The target is the type VI secretion system tube protein Hcp from Limnoglobus roseus.

Target sequence: MAVDAYIWFNAAQGAATLSPKGETTDQVFSGLNAFDLKDFSFSVENKSTVGSATGGAGGGRIEFKEFEIKKPTDAASPMFFRNCAAGMHYDVVSIAIRKSGGAAGAKTALSGKPYLVFHFGMVFTTKIGWSGPGDEGPSESITFSYGELKIMYYPQKADGTMDTQAKIAEWSQLKNLNKFSATPTGFAK

Starting minibinder sequence: SARYTLTLKNGDTGREVRIPIEDFFEYLDLFLQNGHRDVLPDSFSADDRALVQEHFRLFAKFLKNS

In silico complex, binder last:
Amino acid sequence: MAVDAYIWFNAAQGAATLSPKGETTDQVFSGLNAFDLKDFSFSVENKSTVGSATGGAGGGRIEFKEFEIKKPTDAASPMFFRNCAAGMHYDVVSIAIRKSGGAAGAKTALSGKPYLVFHFGMVFTTKIGWSGPGDEGPSESITFSYGELKIMYYPQKADGTMDTQAKIAEWSQLKNLNKFSATPTGFAK
Amino acid sequence: SARYTLTLKNGDTGREVRIPIEDFFEYLDLFLQNGHRDVLPDSFSADDRALVQEHFRLFAKFLKNS
């Protein structure tokens, strides 16, 4: 299945000028100052709960690990490096994944609505890597840690339309609760 | 290979399965709709299948309808 992804950044209140601004030309995501996202990877780890008396299926606990993106080097790259070096956090970093347009000749702008959205709260940059130009041009690999996570998934119904009711996962390791406390900009619901 | 991936790790053995993010959530939804029955394609090995299904069960603890 072909998909497109977009990422956008919101620095803490009072630091809005430190929010990196992307230059995507997508009609929907340009309004969010989003970046076209080259690669996105996210890791989840299951650890057994040794000594736990859980009777639950699966037994164990989930750990949400850092996420990593790759993007082309662009005008915002110096701000990413500065924000990392200064230990600055973002209030929310959001990633949206949307199905690519239809078959050739049937392409629509789509509804522009993503079927999968990640909102990460209290986000710190832990690593920036630069790859020199290959055939794809220069790119950056950026790794982030976060205190909170919200995942929104809109299933495709049998008739091919997208369900209006999301399935939502929320977690805050800051509060040790199944809750996301930050306020995303764009696609919050 | 997919550009948008989820790595699922068994923290006790170090085993990993890398799966396209869209596929993971699609299969998770089917798993939940089908009473936690196996919905994974036959291309998954038995060990990978078990690892993925364990993560489905853990994610289910956090999922809610909006």

All structures and binding outcomes here come from computer prediction, not from measurement.

How do the binder mutations E22L, F59L and F62Y together affect affinity for the target? They have no discernible effect on predicted affinity, so the starting design remains the parent, the design each round builds on. L22 trades the target's M1 for I97. The smaller L59 keeps target F64 but lets go of V44 and I62, while Y62 retains most of the old ring's neighbours, including A169 and W171. These largely nonpolar surfaces seem to accept some reshuffling of greasy side chains.

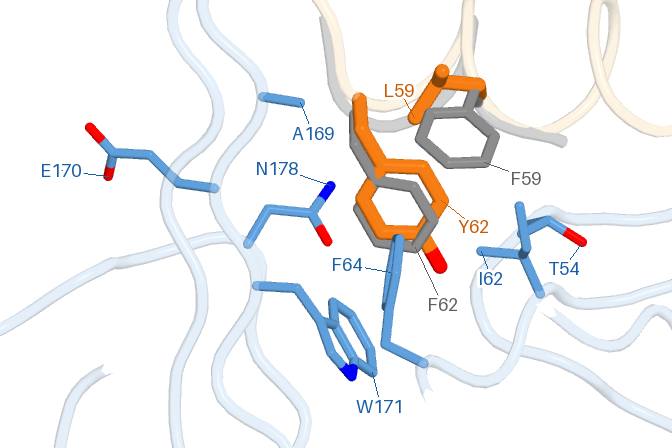
Binder mutations F62Y and F59L near target I62, F64, A169 and W171, with old side chains gray, new ones orange and target residues blue. Dashes in these pictures mark polar contacts in a single prediction; the text goes by what most predictions agree on, which may be fewer bonds.

Do L6R, F25R and F62P undermine what the parent already does well? Yes, the predicted loss is large, and the parent stays. In the parent, L6 lies against target F42, F25 against L116, F118, I151 and Y153, and F62 beside W171. The variant cannot be placed reliably, so its contacts are unknown. Charges on nonpolar patches and a proline in the second helix are all plausible culprits.

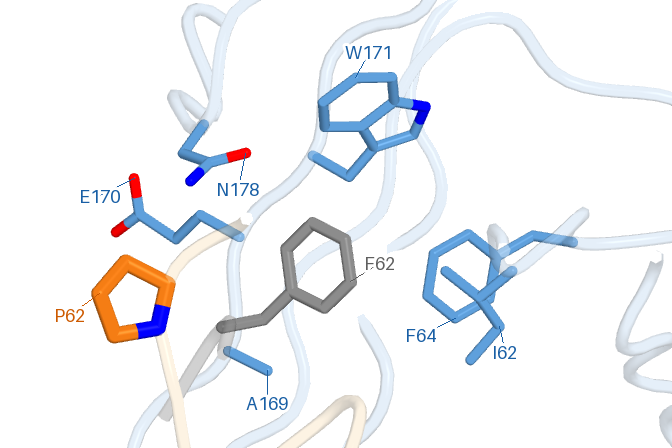
F62P, with the variant laid onto the parent's pose, near target I62, F64, A169 and W171.

Is a colleague right to think that the L63F variant binds more poorly than the parent? No, it is predicted to bind more strongly, and it becomes the parent. Leucine at this spot in the second helix touches target K167 and A169. Phenylalanine keeps both and also reaches I151 and I168. The larger ring probably fills nonpolar space that leucine leaves open.

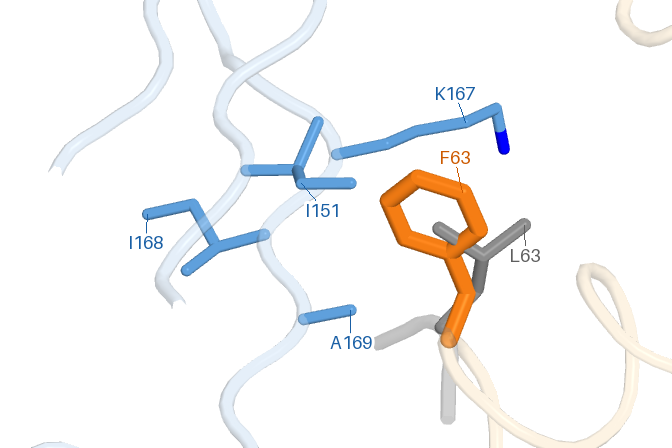
L63F beside target I151, K167, I168 and A169.

Gain, loss or no change from L6M? No change is predicted, and the parent is kept. Position 6 belongs to the binder strand that pairs with the target's strand from F40 to N46. Leucine touches target F42 and V44, and methionine only F42, although binder H55 settles closer to V44. One flexible nonpolar side chain apparently serves about as well as the other.

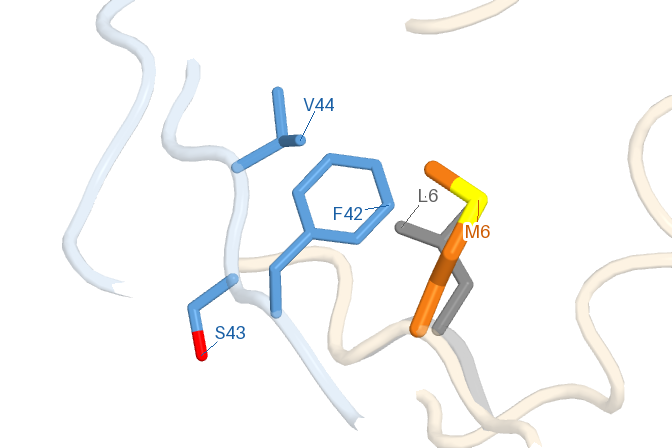
L6M beside target F42, S43 and V44.

Would a variant with L6F, L58M and F62H outcompete the parent for the target? No, it is predicted to lose by a wide margin, and it is dropped. F6 keeps target F42 and V44, and M58 still meets N46 and I62. H62 stays by W171 and hydrogen-bonds to N178, but gives up F64, I151, A169 and E170. Losing that mostly nonpolar cover is a likely cost, though the other mutations may share the blame.

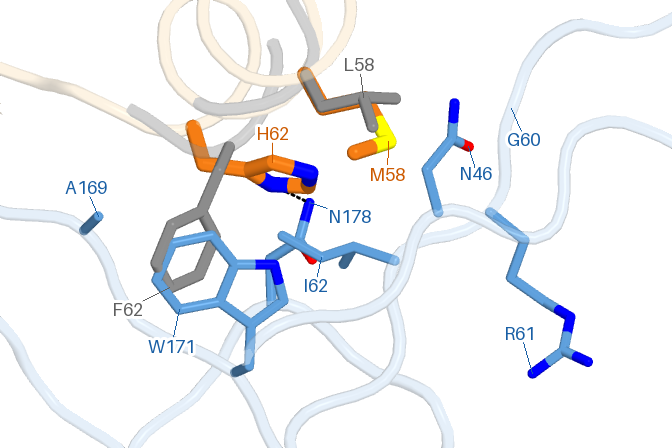
F62H and L58M near target N46, I62, A169, W171 and N178.

Is D12Y harmful or helpful to the complex? Neither, as it is predicted to be roughly neutral, and the parent stands. In the loop after the binder's strand, aspartate hydrogen-bonds to target S48. Tyrosine rests against the same serine and bonds to its backbone. This edge of the interface seems not to need a negative charge.

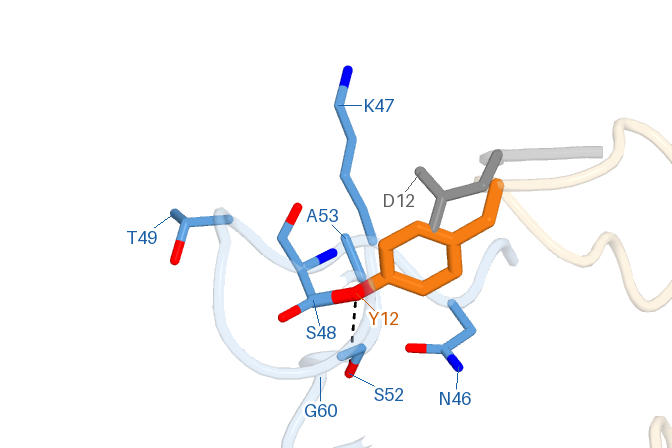
D12Y near target N46, K47 and S48.

What do T7I, E26D and H55F do to affinity? Predicted affinity increases, and all three pass into the new parent. I7 preserves threonine's backbone hydrogen bonds to target F42 and V44 and its contact with S43. In the first helix, E26 only grazes target Y153, whereas the shorter D26 forms a salt bridge with K99. F55 sits against V44, E45, N46 and I62, where histidine makes little contact. Charge pairing and closer packing could both help, but this round cannot separate them.

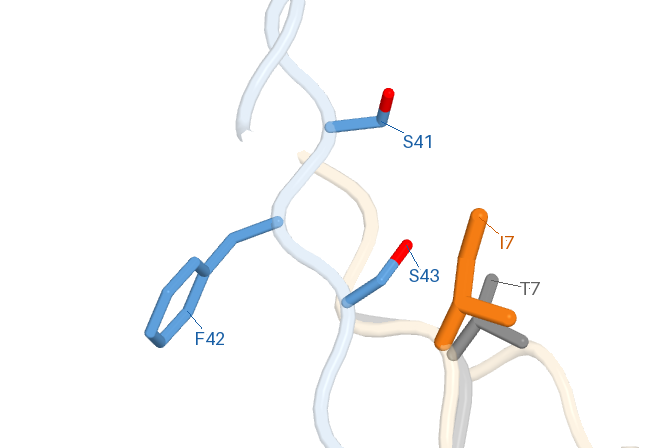
T7I alongside target S41, F42 and S43.

Does combining D12T, F25M and F55E weaken what the parent has achieved? Yes, predicted binding falls sharply, and the variant is set aside. No dependable complex emerges. The mutations alter the residue that bonds to target S48, remove the ring lying on L116, I151 and Y153, and put an acid where F55 meets V44 and E45. Repulsion from E45 is one possible cause, though untested on its own.

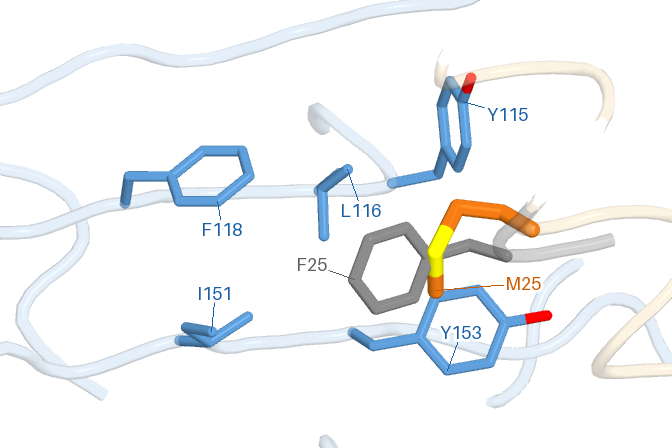
F25M near target Y115, L116, F118, I151 and Y153.

A colleague expects F55N to bind more weakly than the parent; is that so? No, predicted binding is comparable, and the parent keeps F55. Asparagine only brushes target V44 and N46, giving up the ring's broader contact, while binder D29 gains a hydrogen bond to target Y153. The ring at 55 therefore looks dispensable, which cautions against crediting it with the earlier gain.

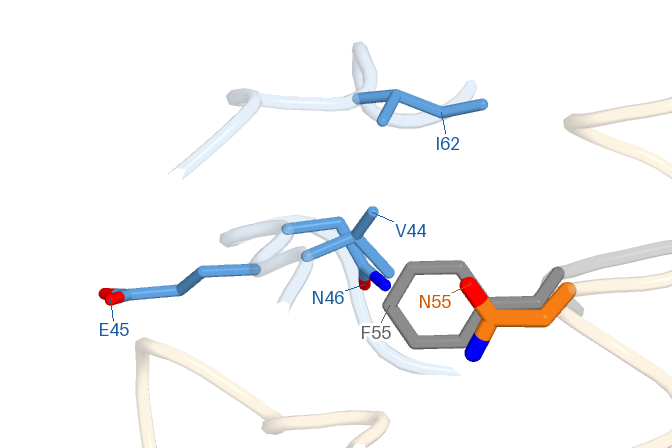
F55N near target V44, E45, N46 and I62.

Does Y4F bring a gain, a loss or no change? It brings a predicted loss, so tyrosine stays. Near the start of the binder's strand, Y4 lies against target V3, A5 and L37 and hydrogen-bonds to the backbone of A5 and L37. Phenylalanine keeps those neighbours and adds K38 and F40, but has no hydroxyl to make the bonds. They appear to be worth more than the extra packing.

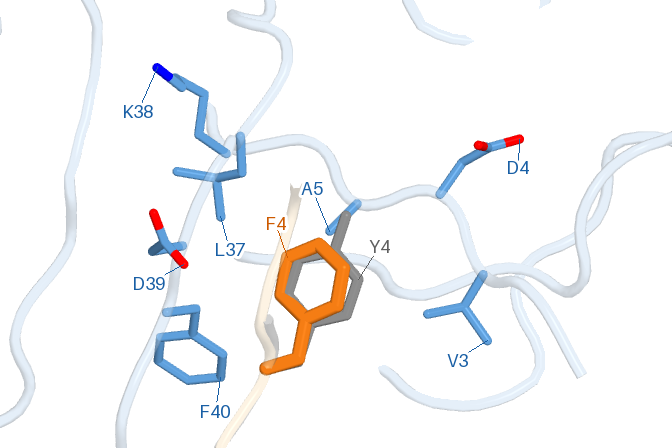
Y4F among target V3, A5, L37, K38 and F40.

In a contest for the target, would a variant carrying L6M, F25T and S66N beat the parent? Plausibly it would, since it is predicted to bind better, and it takes over as parent. M6 again touches only target F42, and N66 repeats serine's contacts with A169 and the E170 backbone. T25 leaves L116 and I151, stays against Y153 and hydrogen-bonds to both Y115 and Y153. Nearby, binder L28 and D29 also engage Y153. With L6M neutral earlier, this polar network is an attractive explanation, but F25T is never tried alone.

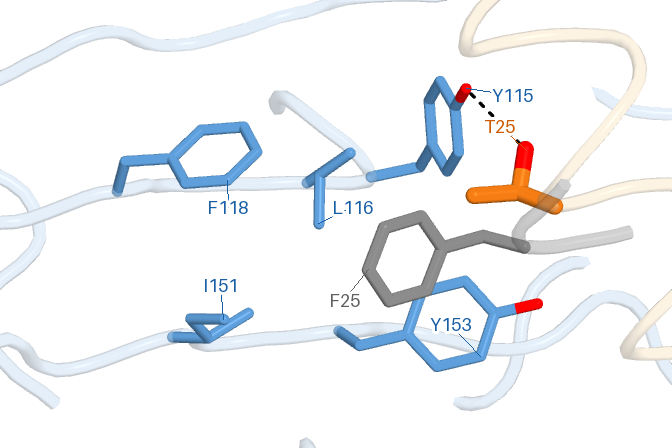
F25T near target Y115, L116, I151 and Y153.

Do E22R, L58F and F62M help or harm the complex? The prediction is roughly neutral, and none is carried forward. R22 adds target M1 to its contact with V3. M62 keeps only A169, while F58 leaves N46, G60 and R61 to lie on I62 and F64. The new ring at 58 may make up for the one lost at 62 by covering F64.

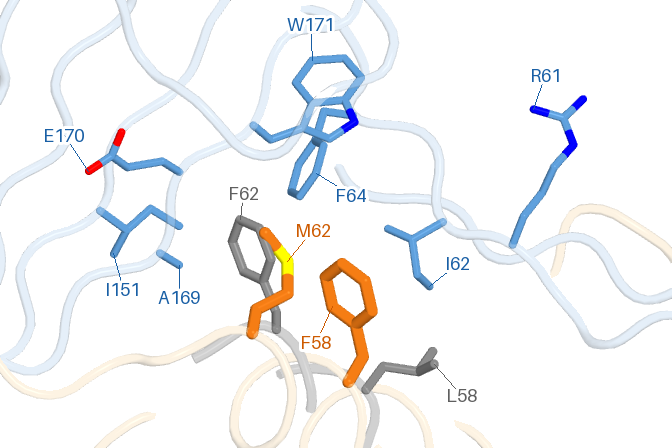
F62M and L58F near target I62, F64, A169 and W171.

How does affinity respond to L8G, K9H and N66H? Predicted affinity decreases, leaving the parent in place. Position 8 hardly meets the target before or after, and H9 keeps lysine's backbone bonds to target V44 and N46. H66 shifts from A169 and E170 toward A166, I168 and K189. Binder R3 and Y4 also lose hydrogen bonds to target K38 and A5, respectively. Glycine may loosen the binder's strand, but the contacts do not single out a cause.

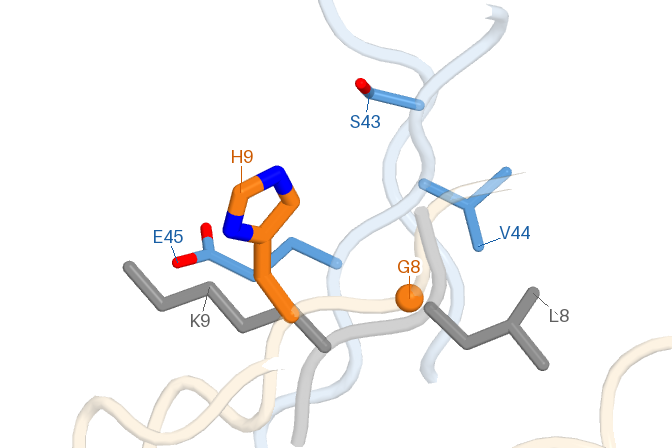
K9H and L8G alongside target S43, V44 and E45.

Are the parent's strengths eroded by N10Q, F55Y and F62L? No, the variant keeps pace in the prediction, and the parent is retained. Position 10 barely reaches target N46 either way. Y55 adds hydrogen bonds to the backbone of V44 and N46, while L62 makes only light contact around F64 and A169 and loses W171. The changes may offset each other, or each may matter little.

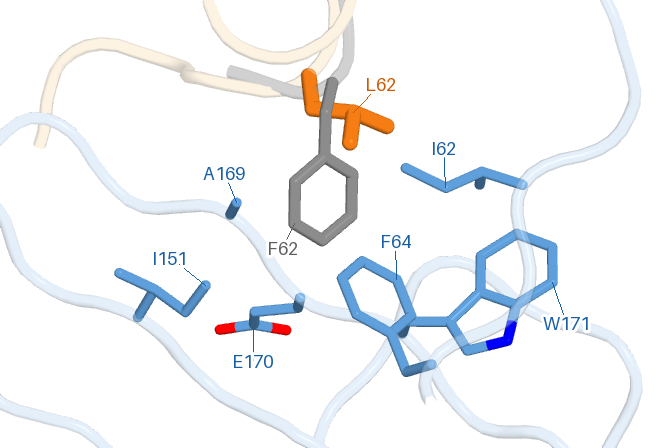
F62L near target I62, F64, A169 and W171.

Would you agree with a colleague who says E54Y binds less well than the parent? Yes, the prediction sides with your colleague, and E54 stays. Glutamate in the second helix touches target G58, whereas tyrosine meets N46. Binder L58 loses its own contact with N46, and the salt bridge from binder D26 to target K99 disappears. The bulky ring may nudge the binder out of its preferred seat.

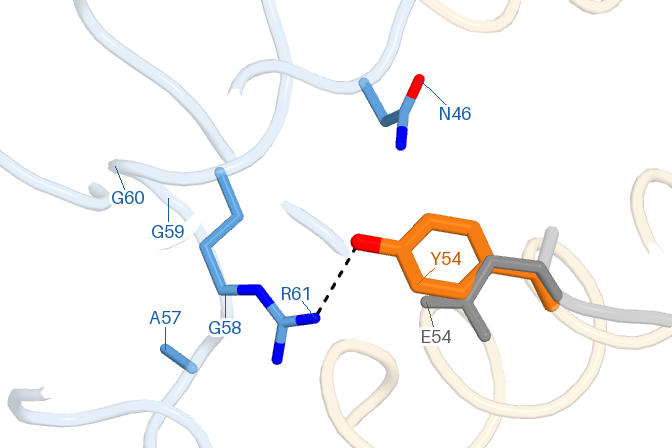
E54Y near target N46, G58 and G59.

Should R3E, K9Y and I21Y be counted as a gain, a loss or no change? They give a large predicted loss and are discarded. The variant has no trustworthy placement on the target. In the parent, R3 and K9 make backbone bonds toward opposite ends of the paired strand, and I21 nestles against target F40 and I97. Tyrosine could crowd that site, and an acid at 3 might be repelled by target D39, but neither idea is tested separately.

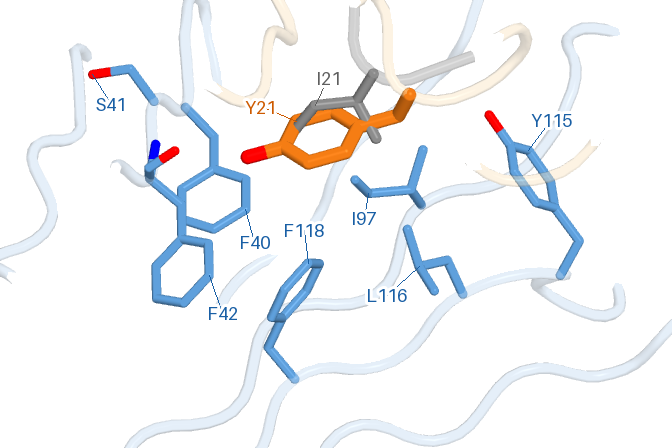
I21Y near target F40, F42, I97 and Y115.

The best design overall carries L6M, T7I, F25T, E26D, H55F, L63F and S66N. It is predicted to bind far better than the starting design, with a confidently modelled interface.

Final sequence: SARYTMILKNGDTGREVRIPIEDFTDYLDLFLQNGHRDVLPDSFSADDRALVQEFFRLFAKFFKNN

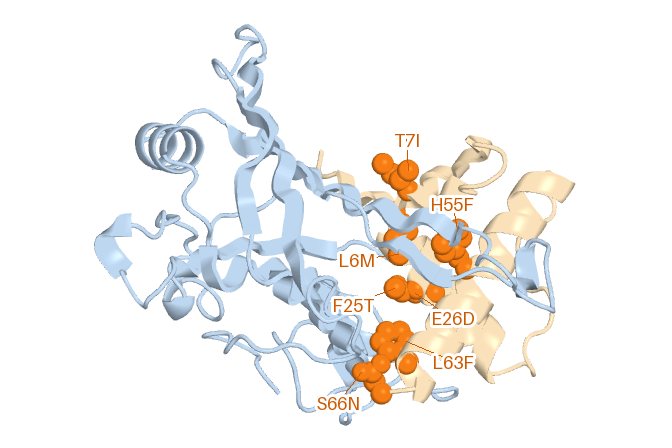
The whole final complex, with the target pale blue, the binder pale orange and side chains that differ from the start as orange spheres.

What does this target want from a binder? The predictions favor a strand, binder positions 3 to 9, whose backbone pairs with target K38 to N46. It should carry tyrosine at 4, where the hydroxyl can reach the target's backbone, and leucine or methionine at 6 against F42. In the first helix, the favored arrangement has isoleucine at 21 by target F40 and I97, threonine at 25 bonding to Y115 and Y153, and aspartate at 26 facing K99, although these are supported only in combination.

In the second helix, the clearest preference is for phenylalanine at 63, reaching target I151 and I168. Positions 58, 59 and 62 suit nonpolar or largely nonpolar side chains over target I62, F64 and A169, with some freedom in size. Positions 12 and 55 tolerate quite different residues.

The predictions argue against removing the hydroxyl at 4 or placing tyrosine at 54. With less certainty, since they appear only in groups, they also disfavor charges at the nonpolar contacts of 6 and 55, arginine or methionine at 25, proline or histidine at 62, glycine within the strand and tyrosine at 21.